The target is an AraC effector-binding domain-containing protein from Microbacterium.

Target sequence: MSAFPETPFGLIDRIELDAVALAVIRHEGITIADLRDVFDAGYSALGSLFASGALVPAGPAVAVYYGDPMRVFDLELGFPVVLAPEQPILVNGLEVTASALPAGPAAATTVLGSYDELGAGWMGLSDRARAEGLDSRGIWIEVYVSDPSTATDALRTDLILPVA

Starting minibinder sequence: SMLIANEIRSLVAALKNAEPEARETLLEAIIQILIMFLERSDDPAEKELLRRAIEALRYILRKIREGDEEFTEKDYNDILDEVEELVDEYLASQ

In silico complex, binder last:
Amino acid sequence: MSAFPETPFGLIDRIELDAVALAVIRHEGITIADLRDVFDAGYSALGSLFASGALVPAGPAVAVYYGDPMRVFDLELGFPVVLAPEQPILVNGLEVTASALPAGPAAATTVLGSYDELGAGWMGLSDRARAEGLDSRGIWIEVYVSDPSTATDALRTDLILPVA
Amino acid sequence: SMLIANEIRSLVAALKNAEPEARETLLEAIIQILIMFLERSDDPAEKELLRRAIEALRYILRKIREGDEEFTEKDYNDILDEVEELVDEYLASQ
């Protein structure tokens, strides 16, 4: 099952992730309070690289959280790319490096609507995964699937929870 | 904020310099980036700047996807200039 399906996931879908090459900016030891600045700076840097042709996007934007999103976590913010960078690229004082989506089993769901609803979406997915006996790996993946040609209130965000 | 205004200006410059063949993919990525800025902003003036910029870029993307032969290089650059003017107006009001 692809990490980037055309149709939305159900309340909880069990999928098998393939490793997908990413170009990311990594932040360590951050909290929710940091996210606005981190996303703003990170997307600007990635946009500059797309503009120069140094990277070519190959899919929707992703955010990969490592740790506890409600407390302190590490974040990889980026895009799938046609060819991941062989060496870190310095842009706007940030390093853009190669990474990958973790391969293996995962539970997934889709949130339709504002990003304000993502917290509830994560709680629901986490609760359902736990009820099915699935153990989280401490990795939380948001995929921003929204069609950029549509209104912002029609947002689709896929939530993917790698499991053991 | 001044950070968001500078980011829009930089992304517009990127679009102005992009080869025609790369524009659709670049627009898709840039529009998605601006949507992310919009959804996380809590400043009404910043949100309005972002909405208007997104609307302009969506129009260009639609024209490219439709293969509109009457949509010229001048039209493309004029719309991008309008986005830069939006940025200038926003900064002047801050």
């Amino acid at each position: 099952m692809s990490a980037f399906p055309e149709t939305p996931f159900g309340l909880i879908d069990r999928i098998e992730l393939d490793a997908v090459a990413l170009a990311v900016i990594r932040h360590e030891g951050i909290t929710i309070a940091d996210l606005r600045d981190v996303f703003d700076a990170g997307y600007s840097a990635l946009g500059s690289l797309f503009a120069s042709g140094a990277l070519v996007p190959a899919g929707p934007a992703v955010a990969v959280y490592y740790g506890d999103p409600m407390r302190v976590f590490d974040l990889e913010l980026g895009f799938p790319v046609v060819l991941a960078p062989e060496q870190p690229i310095l842009v706007n004082g940030l390093e853009v490096t190669a990474s990958a989506l973790p391969a293996g089993p995962a539970a997934a769901t889709t949130v339709l609507g504002s990003y304000d609803e993502l917290g509830a979406g994560w709680m629901g997915l986490s609760d359902r995964a736990r009820a099915e006996g699935l153990d989280s790996r401490g990795i939380w993946i948001e995929v921003y699937v929204s069609d950029p040609s549509t209104a912002t209130d029609a947002l689709r965000t896929d939530l993917i929870l790698p499991v053991a | 904020s001044m950070l968001i205004a500078n980011e829009i200006r930089s992304l517009v410059a990127a679009l102005k310099n992009a080869e025609p063949e790369a524009r659709e993919t670049l627009l898709e990525a840039i529009i998605q980036i601006l949507i992310m800025f919009l959804e996380r902003s809590d400043d009404p003036a910043e949100k309005e700047l972002l909405r208007r910029a997104i609307e302009a870029l969506r129009y260009i993307l639609r024209k490219i996807r439709e293969g509109d032969e009457e949509f010229t290089e001048k039209d493309y650059n004029d719309i991008l200039d309008e986005v830069e003017e939006l940025v200038d107006e926003y900064l002047a009001s801050q």

All structures here are computed rather than measured, as is every verdict on whether a swap strengthens, weakens or maintains binding.

## Design 1: position 11

With isoleucine in place of Leu11, the binder matches the starting sequence in silico, so the start remains the reference, the best design so far. Leu11, on the binder's first helix, rests against target Gly47. Isoleucine makes no lasting contact, which suggests that the leucine contributes little.

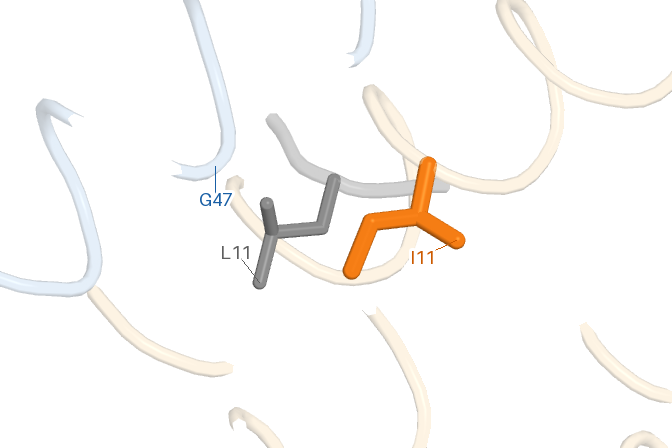
Isoleucine (orange) in place of binder Leu11 (gray), with target Gly47 in blue. Throughout, dashed lines are the polar contacts of just the one model drawn; the text goes by what most predictions agree on, which may be fewer bonds.

## Design 2: positions 35 and 58

Threonine in place of Ile35 and lysine in place of Arg58 leave predicted binding about level. Position 35, on the second helix, only grazes the target either way. On the third helix, Arg58 hydrogen-bonds to the backbone of target loop residues Pro148 and Thr150, whereas lysine just leans on Pro148. A new hydrogen bond from binder Glu39 to target Ser114 may offset the loss. Neither swap is kept.

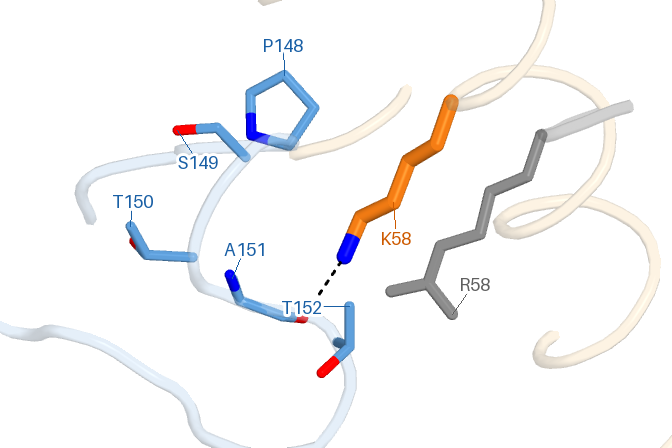
Lysine in place of binder Arg58, with target residues Pro148 to Thr152.

## Design 3: positions 28 and 37

This design puts methionine in place of Glu28 and serine in place of Phe37, and ties with the reference in silico. Both side chains at position 28 touch target Pro148. Serine gives up nearly all of the ring's contact with target Asp40 and Tyr43, while binder Gln32 and Met36 pick up target Ala61, perhaps in compensation. The reference stands.

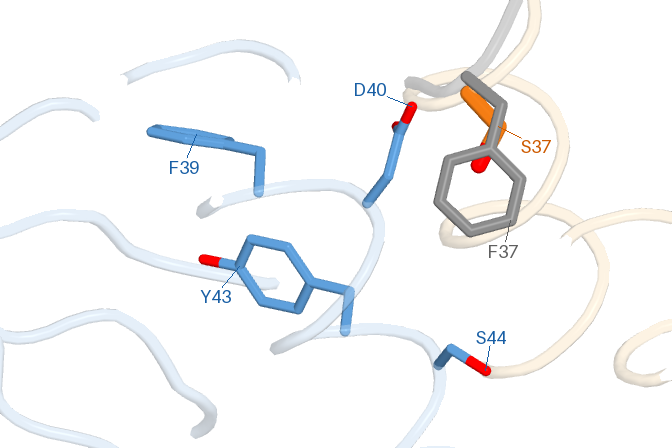
Serine in place of binder Phe37, with target Asp40, Tyr43 and Ser44.

## Design 4: positions 37 and 58

Carrying valine in place of Phe37 and histidine in place of Arg58, the binder underperforms in silico and is set aside. No reliable model of the complex emerges. Each position has tolerated a different swap, so the cost may come from these particular side chains or from disturbing the contacts with target Tyr43 and Pro148 at once.

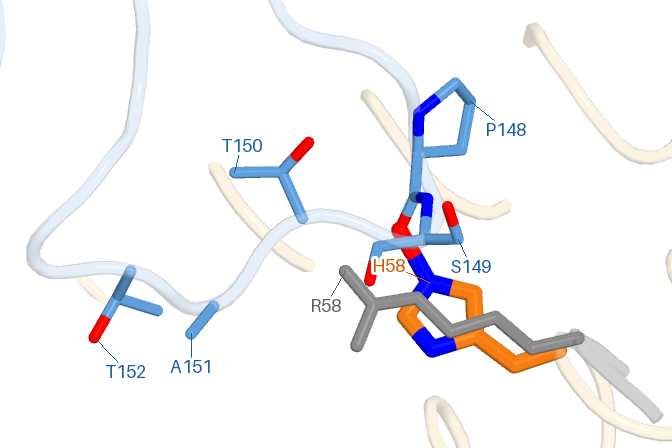
Histidine in place of binder Arg58, with target residues Pro148 to Thr152.

## Design 5: positions 33 and 40

Methionine in place of Ile33 comes with lysine in place of Arg40, and the design underperforms badly in silico. In the reference, Ile33 sits against target Tyr43 and Phe79, and Arg40 lies along target Arg36 and Phe39. The variant cannot be placed on the target with confidence, and neither swap can be blamed alone. Both are dropped.

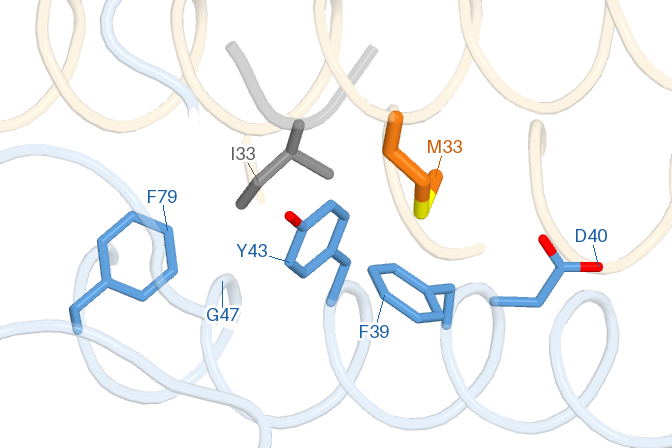
Methionine in place of binder Ile33, with target Phe39, Tyr43 and Phe79.

## Design 6: position 42

Tryptophan in place of Asp42 makes no appreciable difference in silico and is not retained. The aspartate, in a binder loop, forms a salt bridge with target Arg36, which tryptophan merely brushes. That charge pair appears dispensable, as salt bridges exposed to water often are.

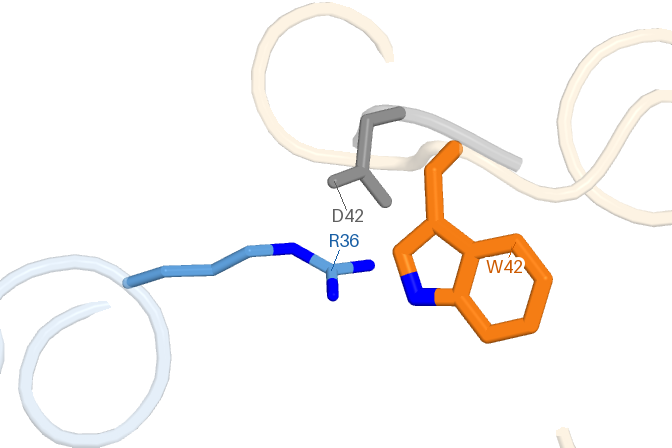
Tryptophan in place of binder Asp42, with target Arg36.

## Design 7: position 33

With phenylalanine in place of Ile33, the binder underperforms the reference by a wide margin in silico, and the swap is discarded. The modelled complex is too uncertain to show new contacts. Plausibly the space beside target Tyr43 and Phe79 suits a compact, branched side chain, which would also fit the result with methionine in design 5.

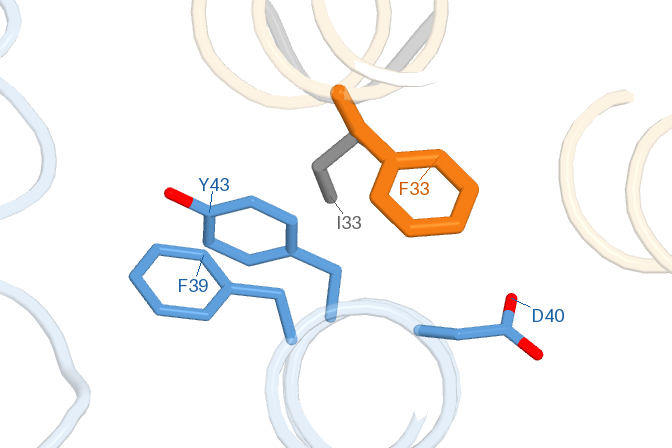
Phenylalanine in place of binder Ile33, with the old binder laid onto the new pose beside target Phe39, Asp40 and Tyr43.

## Design 8: position 36

With isoleucine in place of Met36, the binder outperforms the reference by a wide margin in silico and replaces it. Both side chains touch the same aromatic cluster on the target: Phe39, Tyr43, Tyr115 and Tyr144. The likely difference is shape, since isoleucine is shorter and has less flexibility to lose on burial. Nearby, binder Ile35 now reaches target Leu155, and binder Glu39 meets target Ser114 and hydrogen-bonds to the backbone of Tyr115.

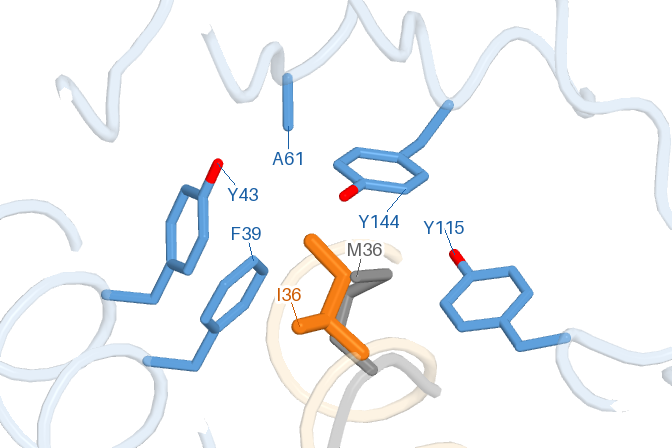
Isoleucine in place of binder Met36, with target Phe39, Tyr43, Tyr115 and Tyr144.

## Design 9: positions 26 and 58

Methionine in place of Leu26 and isoleucine in place of Arg58 give a design that underperforms the Ile36 reference in silico. Position 26 trades the ring of target Phe50 for the smaller Ala51. Isoleucine touches target Pro148 but has no polar group to reproduce arginine's hydrogen bonds to that loop. Either loss could matter, and neither swap carries forward.

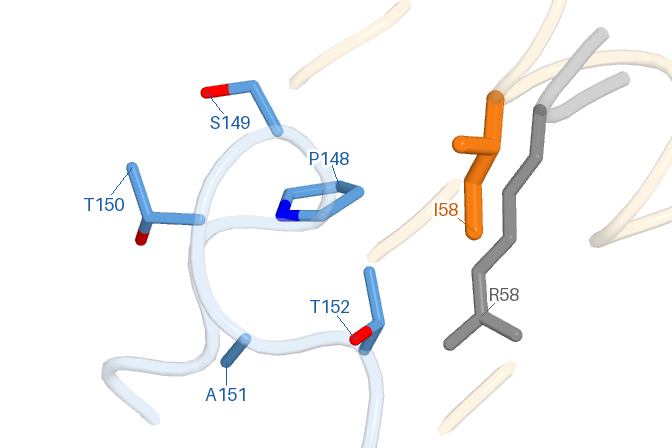
Isoleucine in place of binder Arg58, with target residues Pro148 to Thr152.

## Design 10: positions 11 and 58

Phenylalanine in place of Leu11 comes with lysine in place of Arg58, and the pair outperforms the reference in silico. Both are kept. Like leucine, phenylalanine covers target Gly47, where the lack of a side chain may leave a flat patch suited to a ring. Lysine touches target Pro148 and loses arginine's hydrogen bonds to the loop backbone. The level result of design 2 hints that the ring supplies the gain, but no design tests it alone.

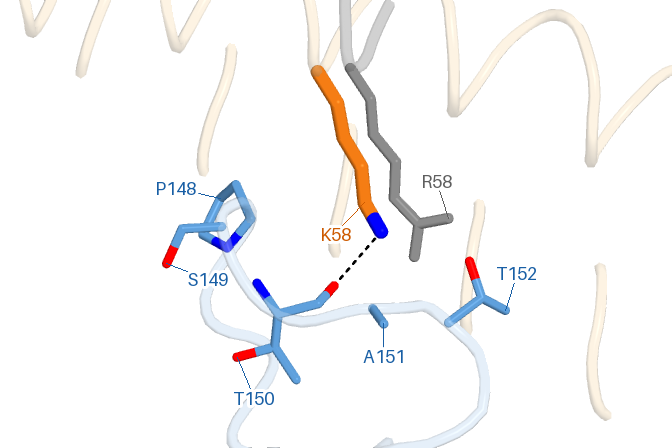
Lysine in place of binder Arg58, with target residues Pro148 to Thr152.

## Design 11: positions 29 and 36

Given tyrosine in place of Ala29 and phenylalanine in place of Ile36, the binder underperforms severely in silico, so the reference holds. Ala29 nestles among target Phe50, Pro57 and Phe79, and Ile36 occupies the aromatic cluster. Large rings may overfill either site, although there is no trustworthy model of this complex to confirm it.

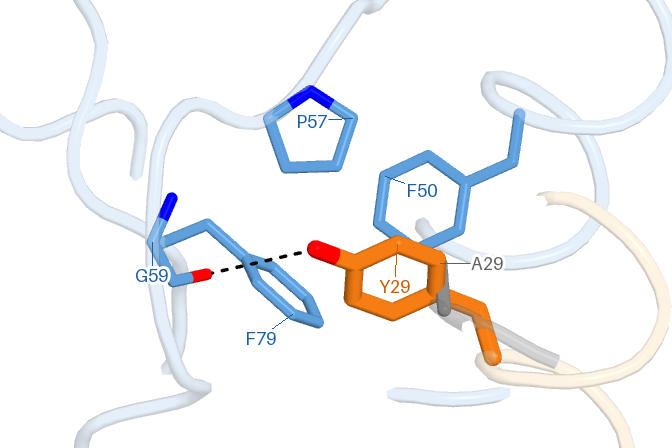
Tyrosine in place of binder Ala29, with target Phe50, Pro57 and Phe79.

## Design 12: positions 7 and 28

Glutamine in place of Glu7, together with phenylalanine in place of Glu28, performs on a par with the reference in silico. Glutamine preserves the contact with target Ser44, and the ring settles against target Pro148. Binder Gln32 also gains hydrogen bonds to the backbone of target Tyr144 and Ser146. These extra contacts bring no clear predicted benefit, and the swaps are left out.

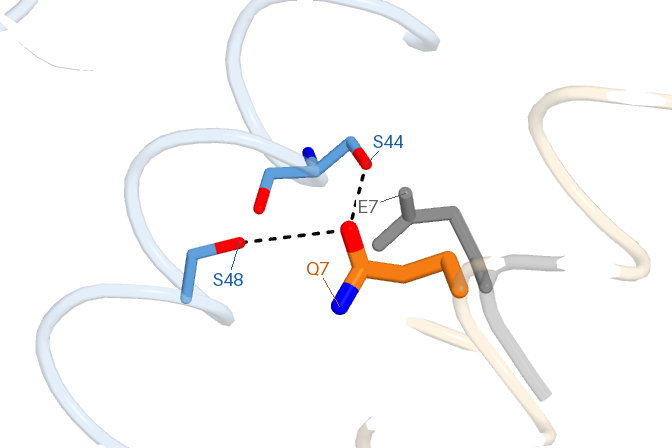
Glutamine in place of binder Glu7, with target Ser44 and Ser48.

## Design 13: positions 10 and 14

This design has glutamate in place of Ser10 and glycine in place of Ala14, and it outperforms in silico to become the reference. Ser10 has no stable partner, whereas the longer glutamate hydrogen-bonds to target Ser48, as binder Glu7 now does too. Glycine loses most of alanine's contact with target Ala51. The new polar contacts seem the likelier cause, though the swaps are not tested separately.

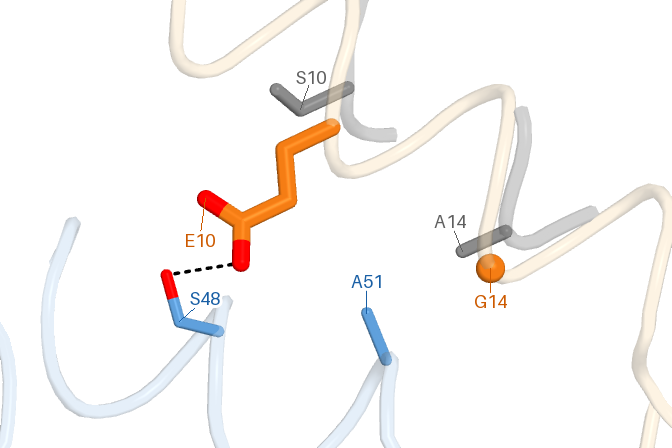
Glutamate in place of binder Ser10 and glycine in place of Ala14, with target Ser48 and Ala51.

## Design 14: position 7

Serine in place of Glu7 outperforms the reference in silico and is carried forward. Glutamate lies across target Ser44 and hydrogen-bonds to Ser48, while serine bonds directly to Ser44. Binder Leu3 now touches that same residue, so the shorter side chain may let the first helix sit closer. This would fit the lack of change with glutamine, which is as long as glutamate.

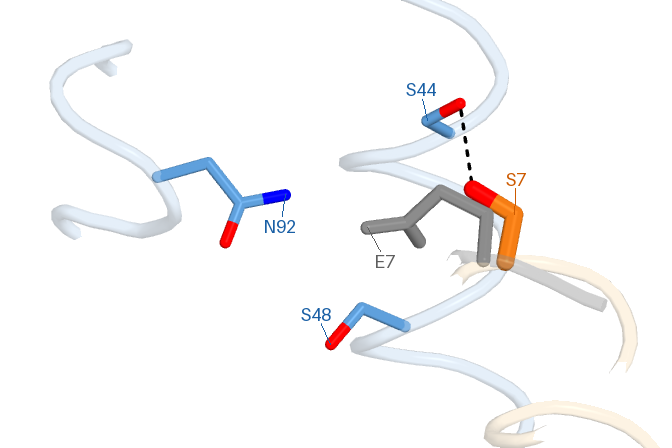
Serine in place of binder Glu7, with target Ser44, Ser48 and Asn92.

## Design 15: position 36

Tryptophan in place of Ile36 underperforms in silico, and isoleucine stays. The indole keeps target Phe39, Tyr43 and Tyr115, adds Arg36 and hydrogen-bonds to Asp40, but loses Tyr144. Binder Leu3 and Phe37 also come away from target Ser44, and binder Ile4 from target Asp40. The bulky ring seems to win its own contacts at its neighbours' expense.

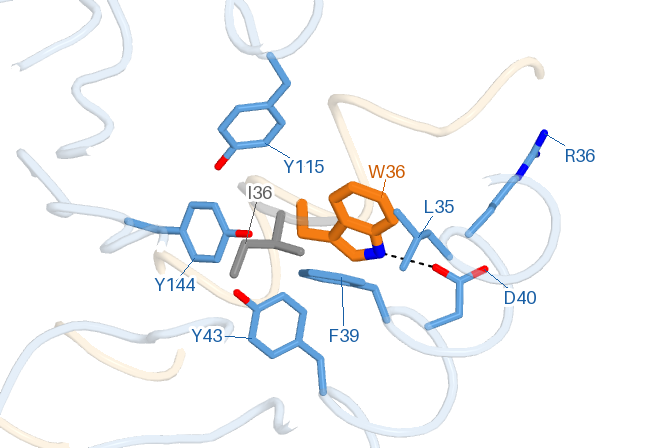
Tryptophan in place of binder Ile36, with target Arg36, Phe39, Asp40, Tyr43, Tyr115 and Tyr144.

## Design 16: positions 11 and 39

With arginine in place of Phe11 and phenylalanine in place of Glu39, the design underperforms heavily in silico, and neither swap is kept. Arginine still covers target Gly47 and hydrogen-bonds to Ser48, but binder Glu10 loses its packing there. At position 39, the ring retains target Ser114, Tyr115 and Leu155 but cannot hydrogen-bond to the Tyr115 backbone. Binder Ile36 also parts from that tyrosine. Either swap may be responsible.

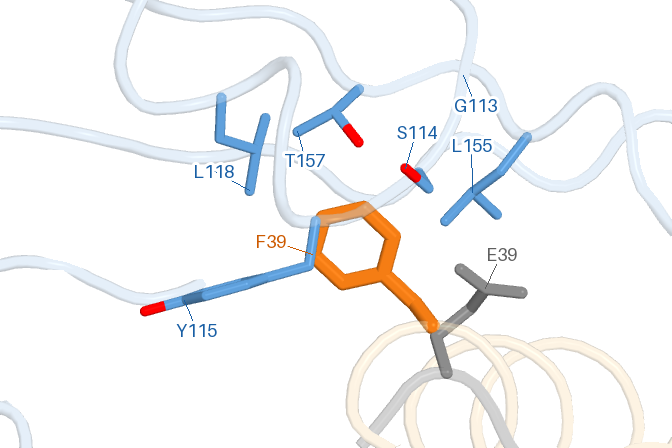
Phenylalanine in place of binder Glu39, with target Ser114, Tyr115 and Leu155.

## What the target wants

Design 14 is the best overall and far outperforms the start in silico. It differs by Ser7, Glu10, Phe11, Gly14, Ile36 and Lys58, and its interface is modelled with confidence.

Final sequence: SMLIANSIREFVAGLKNAEPEARETLLEAIIQILIIFLERSDDPAEKELLRRAIEALKYILRKIREGDEEFTEKDYNDILDEVEELVDEYLASQ

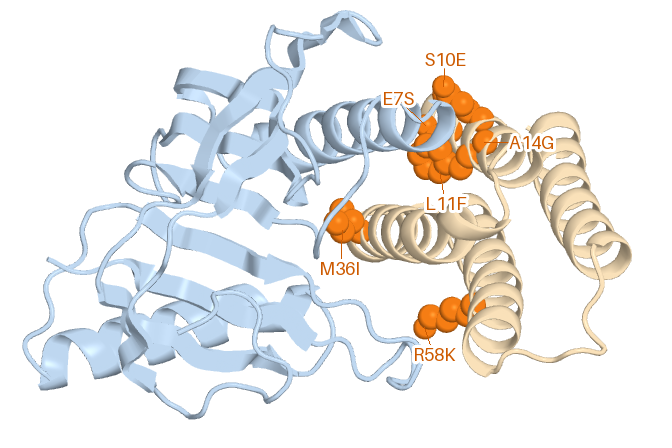
The final complex, with the target in pale blue, the binder in pale orange and side chains that differ from the start as orange spheres.

The predictions favor a second helix that presents compact hydrophobic side chains to the target's aromatic residues. Binder Ile36 meets target Phe39, Tyr43, Tyr115 and Tyr144, and binder Ile33 meets target Tyr43 and Phe79. Single swaps support both choices. Paired swaps argue less firmly for keeping binder Ala29 small, Leu26 against target Phe50, and Glu39 hydrogen-bonded to the backbone of target Tyr115.

On the first helix, they favor a short polar residue at position 7 for target Ser44 and, more tentatively, glutamate at 10 for target Ser48 and a ring at 11 over target Gly47. Binder positions 28, 35 and 42 look permissive, while 58 fares best with lysine or arginine beside the target's Pro148 loop. Above all, the predictions advise against aromatic bulk at binder positions 33 and 36, and possibly at 29.